Target, the flagellar secretion chaperone FliS from Endozoicomonas: MANSAAVNAYSKVQGGIAAEVATPQKLVQLLFSALMKDLHQARGFMERKQRREKAQCIDKALDILITLNSSIDMQAGGEISANLRALYQYCMQGLIQSNAQDDTNKLEEVIGLMGEIKSAWDAISDGSEVTDEKS

Starting binder, a 94-residue minibinder: DDDDLDELRELAQRLLDYFNEYYPGDDDEGRLIDKSLRVLIRILEDVDDDDDEEEREALRDFAEQIMQQFENYFDDDDEEIYALFRQLRNRFDQ

Folding the sequences together gives this model.
């Protein structure tokens, strides 16, 4: 219930935000895109034992998560925003642990969780942009 | 347009460098400002050079949000940091 309901409610709140504010939907898209790139790079550097480069990618990812967490009122409201806040904080803690301990399983978990949210966000954006013409 | 993005990135980096040199506190608000500037720079690295006005407006609004967070944090008489913010905003406005 909470997972499927959260994704559906997240989509509905995002649609309302997009209708009233021109920039929050696009900025969130840009943030998710950059986050996933940094996380995938960190995974690659971790696999190659390149600890400095991995730490740099994780630091960039943490900065993005902090920004997403600080803008959560623009993403969702009510119980859905509490769930997103918990998710972002869980992922930030997971990245800190992953970086300190070279914990590949924790990094993969964060990639999976954030990838699901990004996919939901992208689906909202694609639907909004496709309405002009069925062709 | 590529030149514009490079200049935006350079201005954002100058702003970050100035902030870290002259506002080196470790309070929560200062750290949020530092990280927000780093995210702005990070996003500017990802933006391609197509004519997506929505992307430019989102980045301009993000920069404005950071500046609004700064208004109560900066010394009112720090002309250099306000000049850097104005240069950055002017580049977004073209």
């Amino acid at each position: 219930m909470a997972n499927s309901a959260a994704v559906n409610a997240y989509s509905k709140v995002q649609g309302g935000i997009a209708a009233e504010v021109a920039t929050p939907q696009k900025l969130v898209q840009l943030l998710f895109s950059a986050l996933m790139k940094d996380l995938h790079q960190a995974r690659g550097f971790m696999e190659r034992k390149q600890r400095r480069e991995k730490a740099q990618c994780i630091d960039k990812a943490l900065d993005i998560l902090i920004t997403l967490n600080s803008s959560i009122d623009m993403q969702a409201g009510g119980e859905i925003s509490a769930n997103l806040r918990a998710l972002y904080q869980y992922c930030m803690q997971g990245l800190i642990q992953s970086n300190a301990q070279d914990d590949t399983n924790k990094l993969e978990e964060v990639i999976g969780l954030m990838g699901e949210i990004k996919s939901a966000w992208d689906a909202i954006s694609d639907g909004s942009e496709v309405t002009d013409e069925k062709s | 347009d590529d030149d514009d993005l490079d200049e935006l990135r350079e201005l954002a980096q100058r702003l970050l460098d100035y902030f870290n040199e002259y506002y080196p506190g470790d309070d929560d608000e200062g750290r949020l400002i530092d990280k927000s500037l780093r995210v702005l720079i990070r996003i500017l690295e990802d933006v391609d050079d197509d004519d997506d006005e929505e992307e430019r407006e989102a980045l301009r609004d993000f920069a404005e949000q950071i500046m609004q967070q700064f208004e109560n944090y900066f010394d009112d008489d720090d002309e250099e940091i306000y000049a850097l913010f104005r240069q950055l905003r002017n580049r977004f406005d073209q």

The site was a helical face of FliS, with a hydrophobic patch around Leu27, Leu30, Leu31 and Ile64, bordered by Lys26, Lys37, Lys60 and Asp63. The binder met it with helix 2 (including Lys35, Val39, Arg42, Ile43 and Asp46) and helix 3 (Glu54, Glu55, Ala58, Leu59, Asp61 and Phe62). Every structure and outcome here came from prediction, not measurement. Each design was made from, and compared with, the best binder so far, which I call the parent sequence.

The first design carried the swap E45R, and its predicted affinity for FliS worsened. Glu45, on binder helix 2, had only grazed the target's Lys60, and with arginine there the binder had no reliable placement. Putting a positive charge beside a lysine plausibly turned a mild attraction into repulsion. Glu45 stayed.

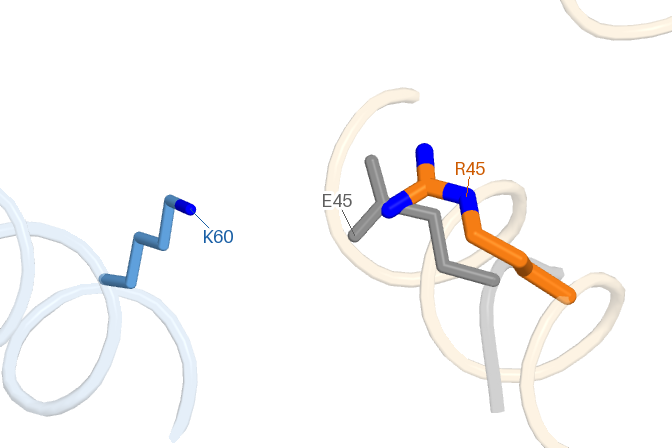
E45R beside the target's Lys60, with the old side chain in gray, the new one in orange and target residues in blue. The close-ups each come from a single predicted structure, whose polar contacts are dashed; the description keeps to bonds found in a majority of the models.

With Q65V, predicted binding was about preserved. Gln65, on binder helix 3, had brushed the target's Met74, whereas the valine lay against the target's Ile96 and Gln97 in a different binding pose. Because the binder had moved, this said little about valine at the original site. The swap was not kept.

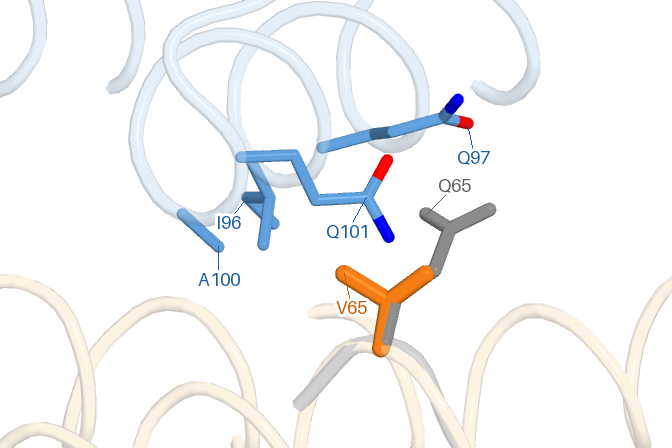
Q65V with the target's Ile96, Gln97, Ala100 and Gln101, the old binder laid onto the new pose.

Between the parent sequence and a design combining R42Y, E55T and Y73D, the better predicted binder was the variant. On binder helix 2, Arg42 had formed a salt bridge with the target's Asp38 and a hydrogen bond to the backbone of its Ala34. Tyr42 instead lay against the target's Lys60 and Asp63, hydrogen bonding to the latter. On helix 3, Thr55 kept the contact Glu55 had made with the target's Leu30, and position 73 had no lasting contact either way. The binder's Ile43 lost touch with the target's Leu31.

Tyrosine may have suited the spot because its ring can cover a lysine's aliphatic stem while its hydroxyl reaches a carboxylate, but the gain could not be assigned to one swap. All three went into the parent sequence.

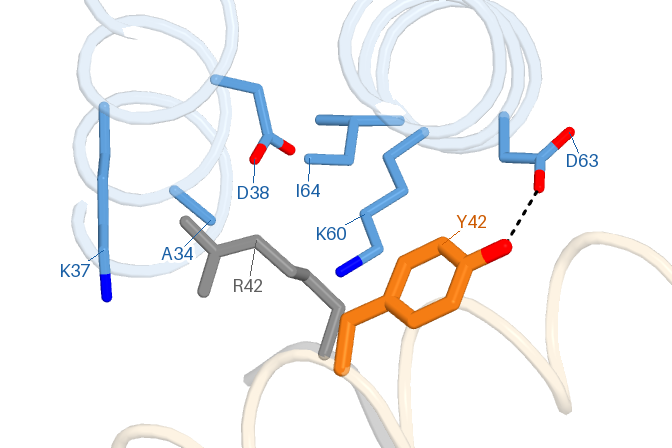
R42Y with the target's Ala34, Lys37, Asp38, Lys60, Asp63 and Ile64.

The V39A mutant was expected to bind FliS more tightly than the parent sequence. Val39, on binder helix 2, had rested on the target's Asp63 and Ile64, while the alanine sat against its Thr67. A turn away, the binder's Ile43 picked up the target's Leu30 and Leu31, although the binder's Ala58 lost the target's Leu27. The smaller side chain probably let helix 2 settle closer to the hydrophobic patch. V39A was carried forward.

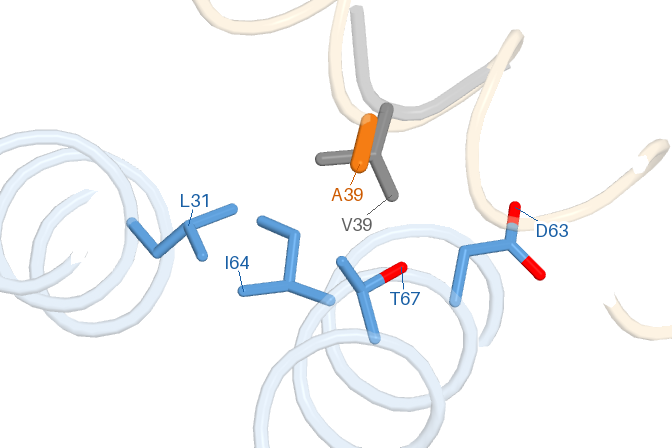
V39A with the target's Leu31, Asp63, Ile64 and Thr67.

Relative to the parent sequence, D61F strengthened the predicted association. Asp61, on binder helix 3, had hydrogen bonded to the target's Thr23 in the starting complex but by now had no consistent partner. Phenylalanine spread across the target's Thr23, Pro24, Leu27 and Met74. The binder's Ala58 also regained the target's Leu27, and its Phe62 reached the target's Leu31. Trading an idle charge for a ring that buried a mostly nonpolar surface was the likely benefit. D61F joined the parent sequence.

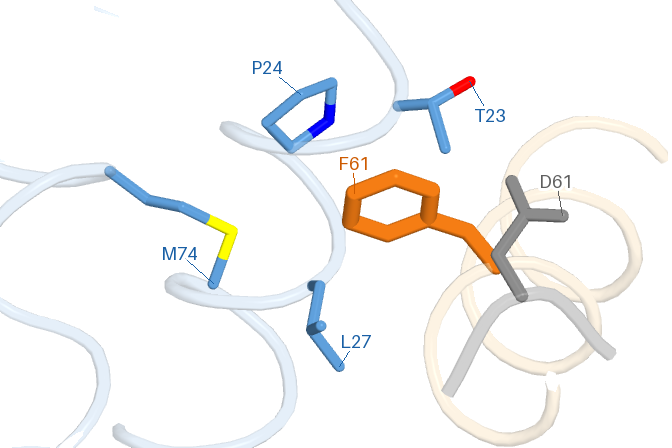
D61F with the target's Thr23, Pro24, Leu27 and Met74.

Next came E10R, with computed affinity roughly maintained. Position 10 lay on binder helix 1, and neither side chain engaged FliS, which probably explained why even a charge reversal passed unnoticed. The parent sequence kept Glu10.

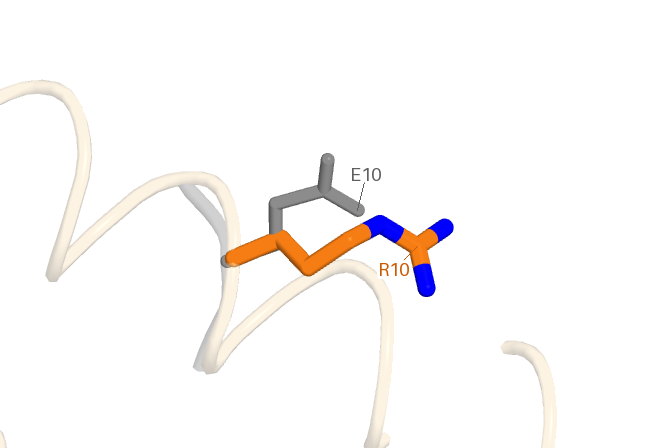
E10R, with no target residue near enough to be drawn.

The consequence of N72D was essentially unchanged predicted binding. This position on binder helix 3 made no persistent contact with FliS as asparagine or aspartate, so the added charge apparently had nothing to act on. It was not adopted.

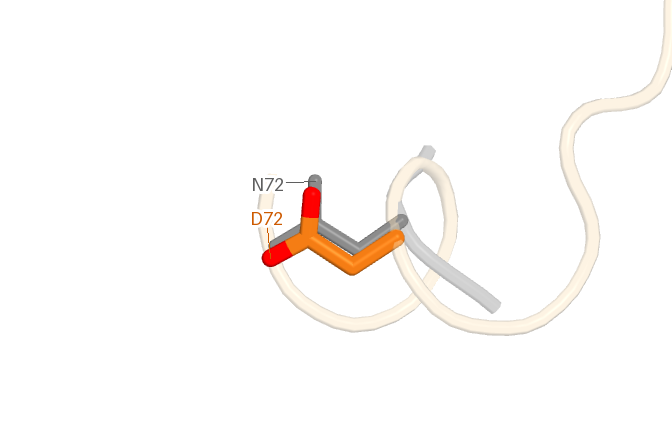
N72D, with no target residue within drawing range.

Of the parent sequence and the I43L variant, neither was clearly the better predicted binder. Leucine on binder helix 2 covered the target's Leu30 and Leu31, as isoleucine had. Some packing elsewhere dropped out: binder Asp46 against target Lys37, binder Leu59 against target Leu30, and binder Phe62 against target Leu31. An aliphatic side chain of the same size seemed to be enough, whatever its branching. Ile43 remained.

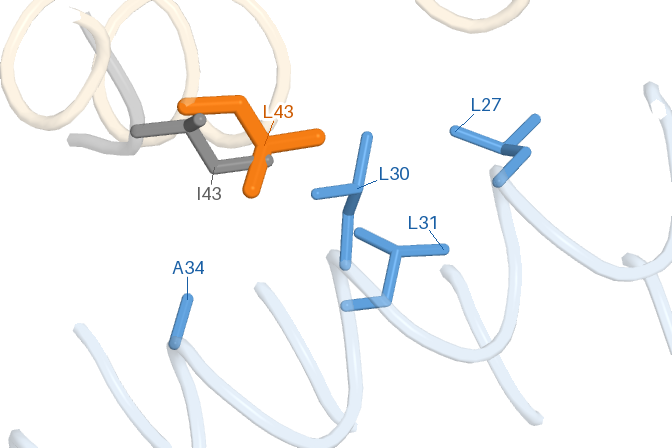
I43L with the target's Leu27, Leu30, Leu31 and Ala34.

Q65V came up again on the updated parent sequence, and this mutant was expected to bind less tightly. The valine nestled against the target's Met74, which the binder's Gln65 had only skimmed, so the contacts did not explain the loss. Valine's modest helix propensity might have contributed, though the same swap had been about neutral in the earlier background and pose. Gln65 was retained.

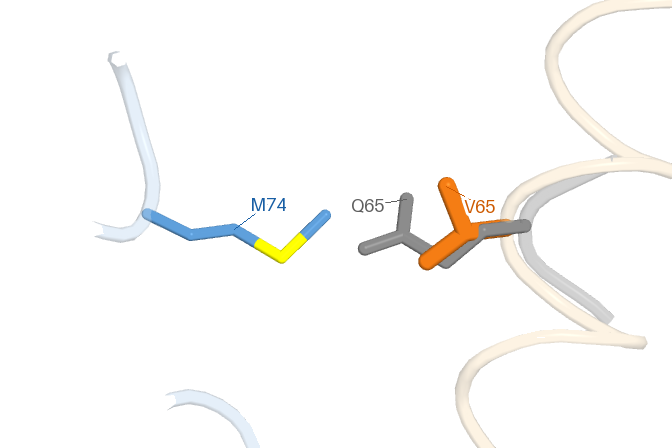
Q65V beside the target's Met74.

Compared with the parent sequence, E54D left the predicted association much as it was. Both acids, on binder helix 3, lay against the target's Lys26. A flexible lysine could presumably accommodate the shorter reach when the charge stayed the same. Glu54 stayed.

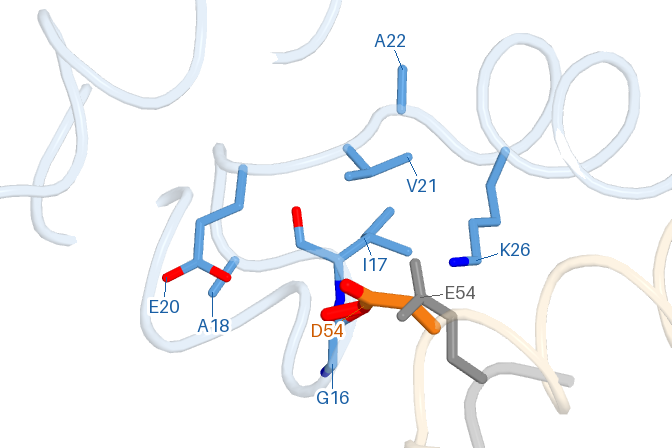
E54D with the target's Lys26 and nearby residues, including Glu20, Val21 and Ala22.

For A58V, predicted affinity worsened. Ala58, on binder helix 3, had fitted against the target's Lys26 and Leu27, and valine touched these plus Leu30. The binder's Glu54 gained a salt bridge to the target's Lys26, while its Thr55 came off the target's Leu30. The added contacts did not pay, perhaps because a branched side chain crowded a place where the helices ran close together. Ala58 was kept.

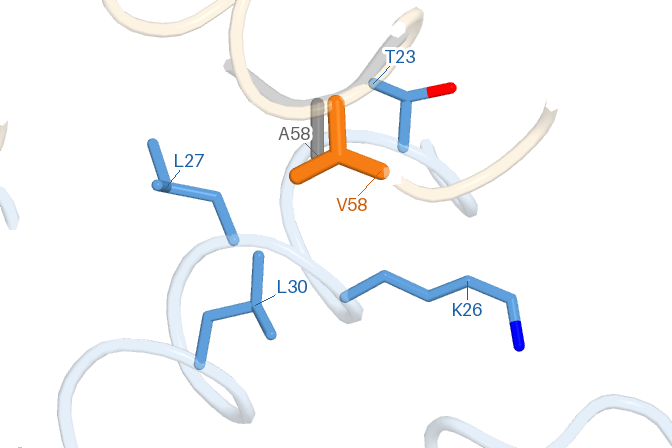
A58V with the target's Thr23, Lys26, Leu27 and Leu30.

Combining T55L, A58Q and F61Y greatly weakened predicted binding. All three sat on binder helix 3, where Thr55 had met the target's Leu30, Ala58 its Lys26 and Leu27, and Phe61 the surface around its Pro24 and Met74. The variant had no dependable pose, so its contacts could not be read. Every swap added bulk, and crowding at 58 would fit the valine result, but no single culprit could be named. None was kept.

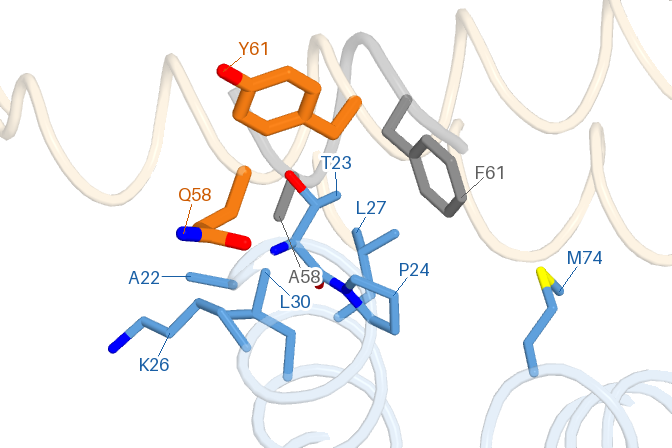
F61Y and A58Q with target residues including Thr23, Pro24, Lys26, Leu27, Leu30 and Met74.

Between the parent sequence and the Y42F variant, the better predicted binder was the parent sequence, by a wide margin. The ring on binder helix 2 still lay against the target's Lys60 and Ile64, but the hydrogen bond and packing with its Asp63 were gone. The binder's Asp46 also stopped packing against the target's Lys37, though that had happened with I43L at no clear cost. Since only a hydroxyl had been removed, its bond to Asp63 was very likely an anchor. Tyr42 stayed.

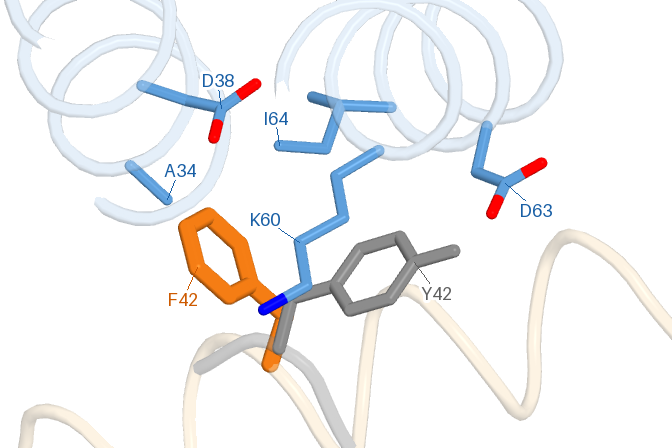
Y42F with the target's Ala34, Asp38, Lys60, Asp63 and Ile64.

The mutant carrying R38K, F61L and F62L was expected to bind less tightly than the parent sequence. On binder helix 2, Lys38 met the target's Asp63 as Arg38 had, and on helix 3, Leu61 kept all of Phe61's partners. Leu62, however, held only the target's Leu27, giving up its Leu31 and Thr67. The binder's Asp46 again lost its packing with the target's Lys37. Reduced coverage at 62 was a plausible cause, although the swaps were not tested separately. All were discarded.

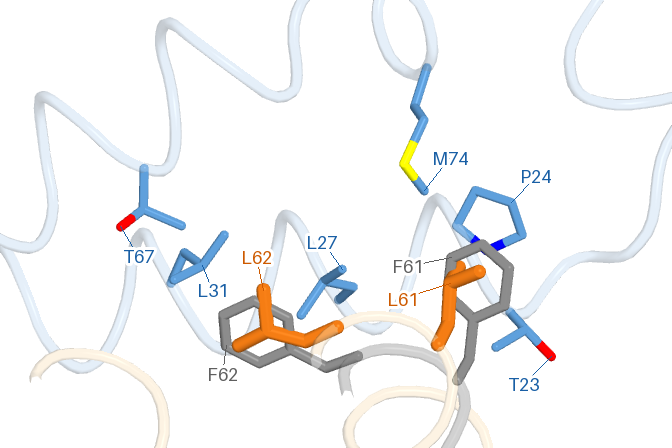
F61L and F62L with the target's Thr23, Pro24, Leu27, Leu31, Thr67 and Met74.

Relative to the parent sequence, E54D, L59F and F61Q together sharply weakened the predicted association. On binder helix 3, Asp54 still met the target's Lys26 and Phe59 its Leu30, but Gln61 touched only its Pro24, leaving Thr23, Leu27 and Met74. The binder's Asp46, Thr55 and Phe62 also lost packing with the target's Lys37, Leu30 and Leu31, respectively. E54D alone had been neutral, so suspicion fell on the polar residue at 61, the added bulk at 59, or both. The parent sequence stood.

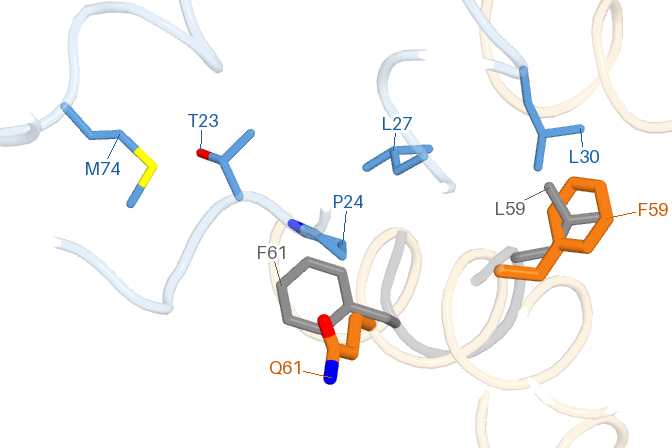
F61Q and L59F with the target's Thr23, Pro24, Leu27, Leu30 and Met74.

With I43Y, computed affinity fell steeply. Ile43, on binder helix 2, had sat on the target's Leu30 and Leu31, and the tyrosine variant could not be placed with confidence. Given that leucine had been tolerated, the ring was probably too large for this spot, or its hydroxyl too polar. Ile43 was retained.

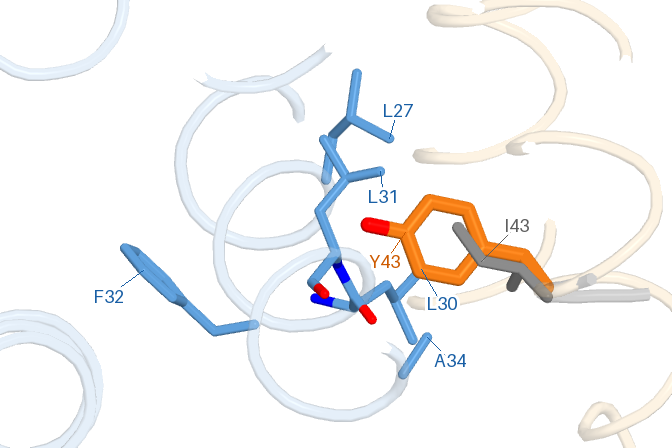
I43Y with the target's Leu27, Leu30, Leu31, Phe32 and Ala34, the variant laid onto the earlier design's pose.

The consequence of S36N, R38D and E54Q was much weaker predicted binding. On binder helix 2, Asn36 hydrogen bonded to the target's Thr67, which Ser36 had hardly reached, but replacing Arg38 with aspartate put a like charge next to the target's Asp63. The binder's Tyr42 left Asp63 for the target's Ala34 and Asp38, hydrogen bonding to the latter. On helix 3, Gln54 only grazed the target's Lys26, where Glu54 had rested, and Phe62 lost the target's Leu31. Repulsion at Asp63 and the displaced tyrosine offered a likely explanation, in line with Y42F, though no swap was isolated. None was adopted.

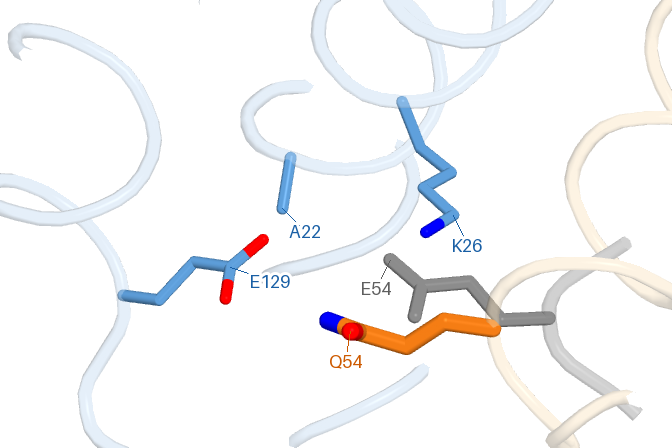
E54Q with the target's Ala22, Lys26 and Glu129.

The best design overall carried V39A, R42Y, E55T, D61F and Y73D. It had a confidently modelled interface and was predicted to bind far better than the starting binder.

Final sequence: DDDDLDELRELAQRLLDYFNEYYPGDDDEGRLIDKSLRALIYILEDVDDDDDEETREALRFFAEQIMQQFENDFDDDDEEIYALFRQLRNRFDQ

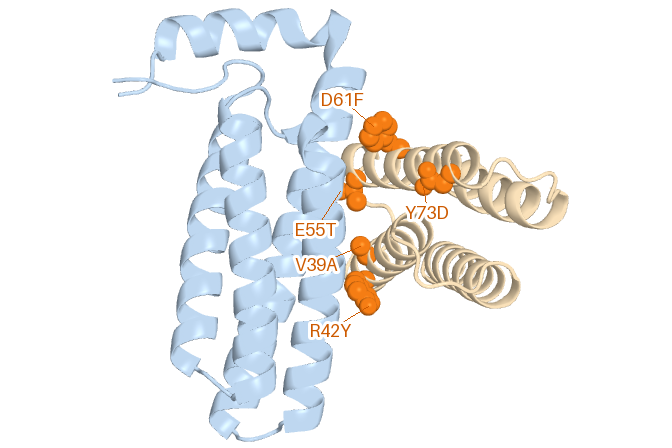
The whole final complex, with FliS in pale blue, the binder in pale orange and side chains that differ from the start as orange spheres.

For a binder to this face of FliS, the predictions favored a close-fitting hydrophobic center. That meant phenylalanine at binder position 61, over the target's Thr23, Pro24, Leu27 and Met74, and isoleucine or leucine at 43, over its Leu30 and Leu31. Binder Phe62 and Leu59 filled out this patch, though they were changed only in combinations. Positions 39 and 58 did better with alanine than with valine.

Around that center, the predictions favored tyrosine at binder position 42, hydrogen bonded to the target's Asp63, and complementary charges. The best design had Lys35 and Arg38 facing the target's Asp63, and Glu45, Asp46 and Glu54 facing its Lys60, Lys37 and Lys26, with aspartate serving equally at 54. Binder positions 10 and 72 tolerated changes in charge. The things to avoid, by these predictions, were losing the hydroxyl at 42, tyrosine at 43, extra bulk at 58, arginine at 45 and valine at 65, and, on the weaker evidence of combined swaps, glutamine at 61 or an acid at 38.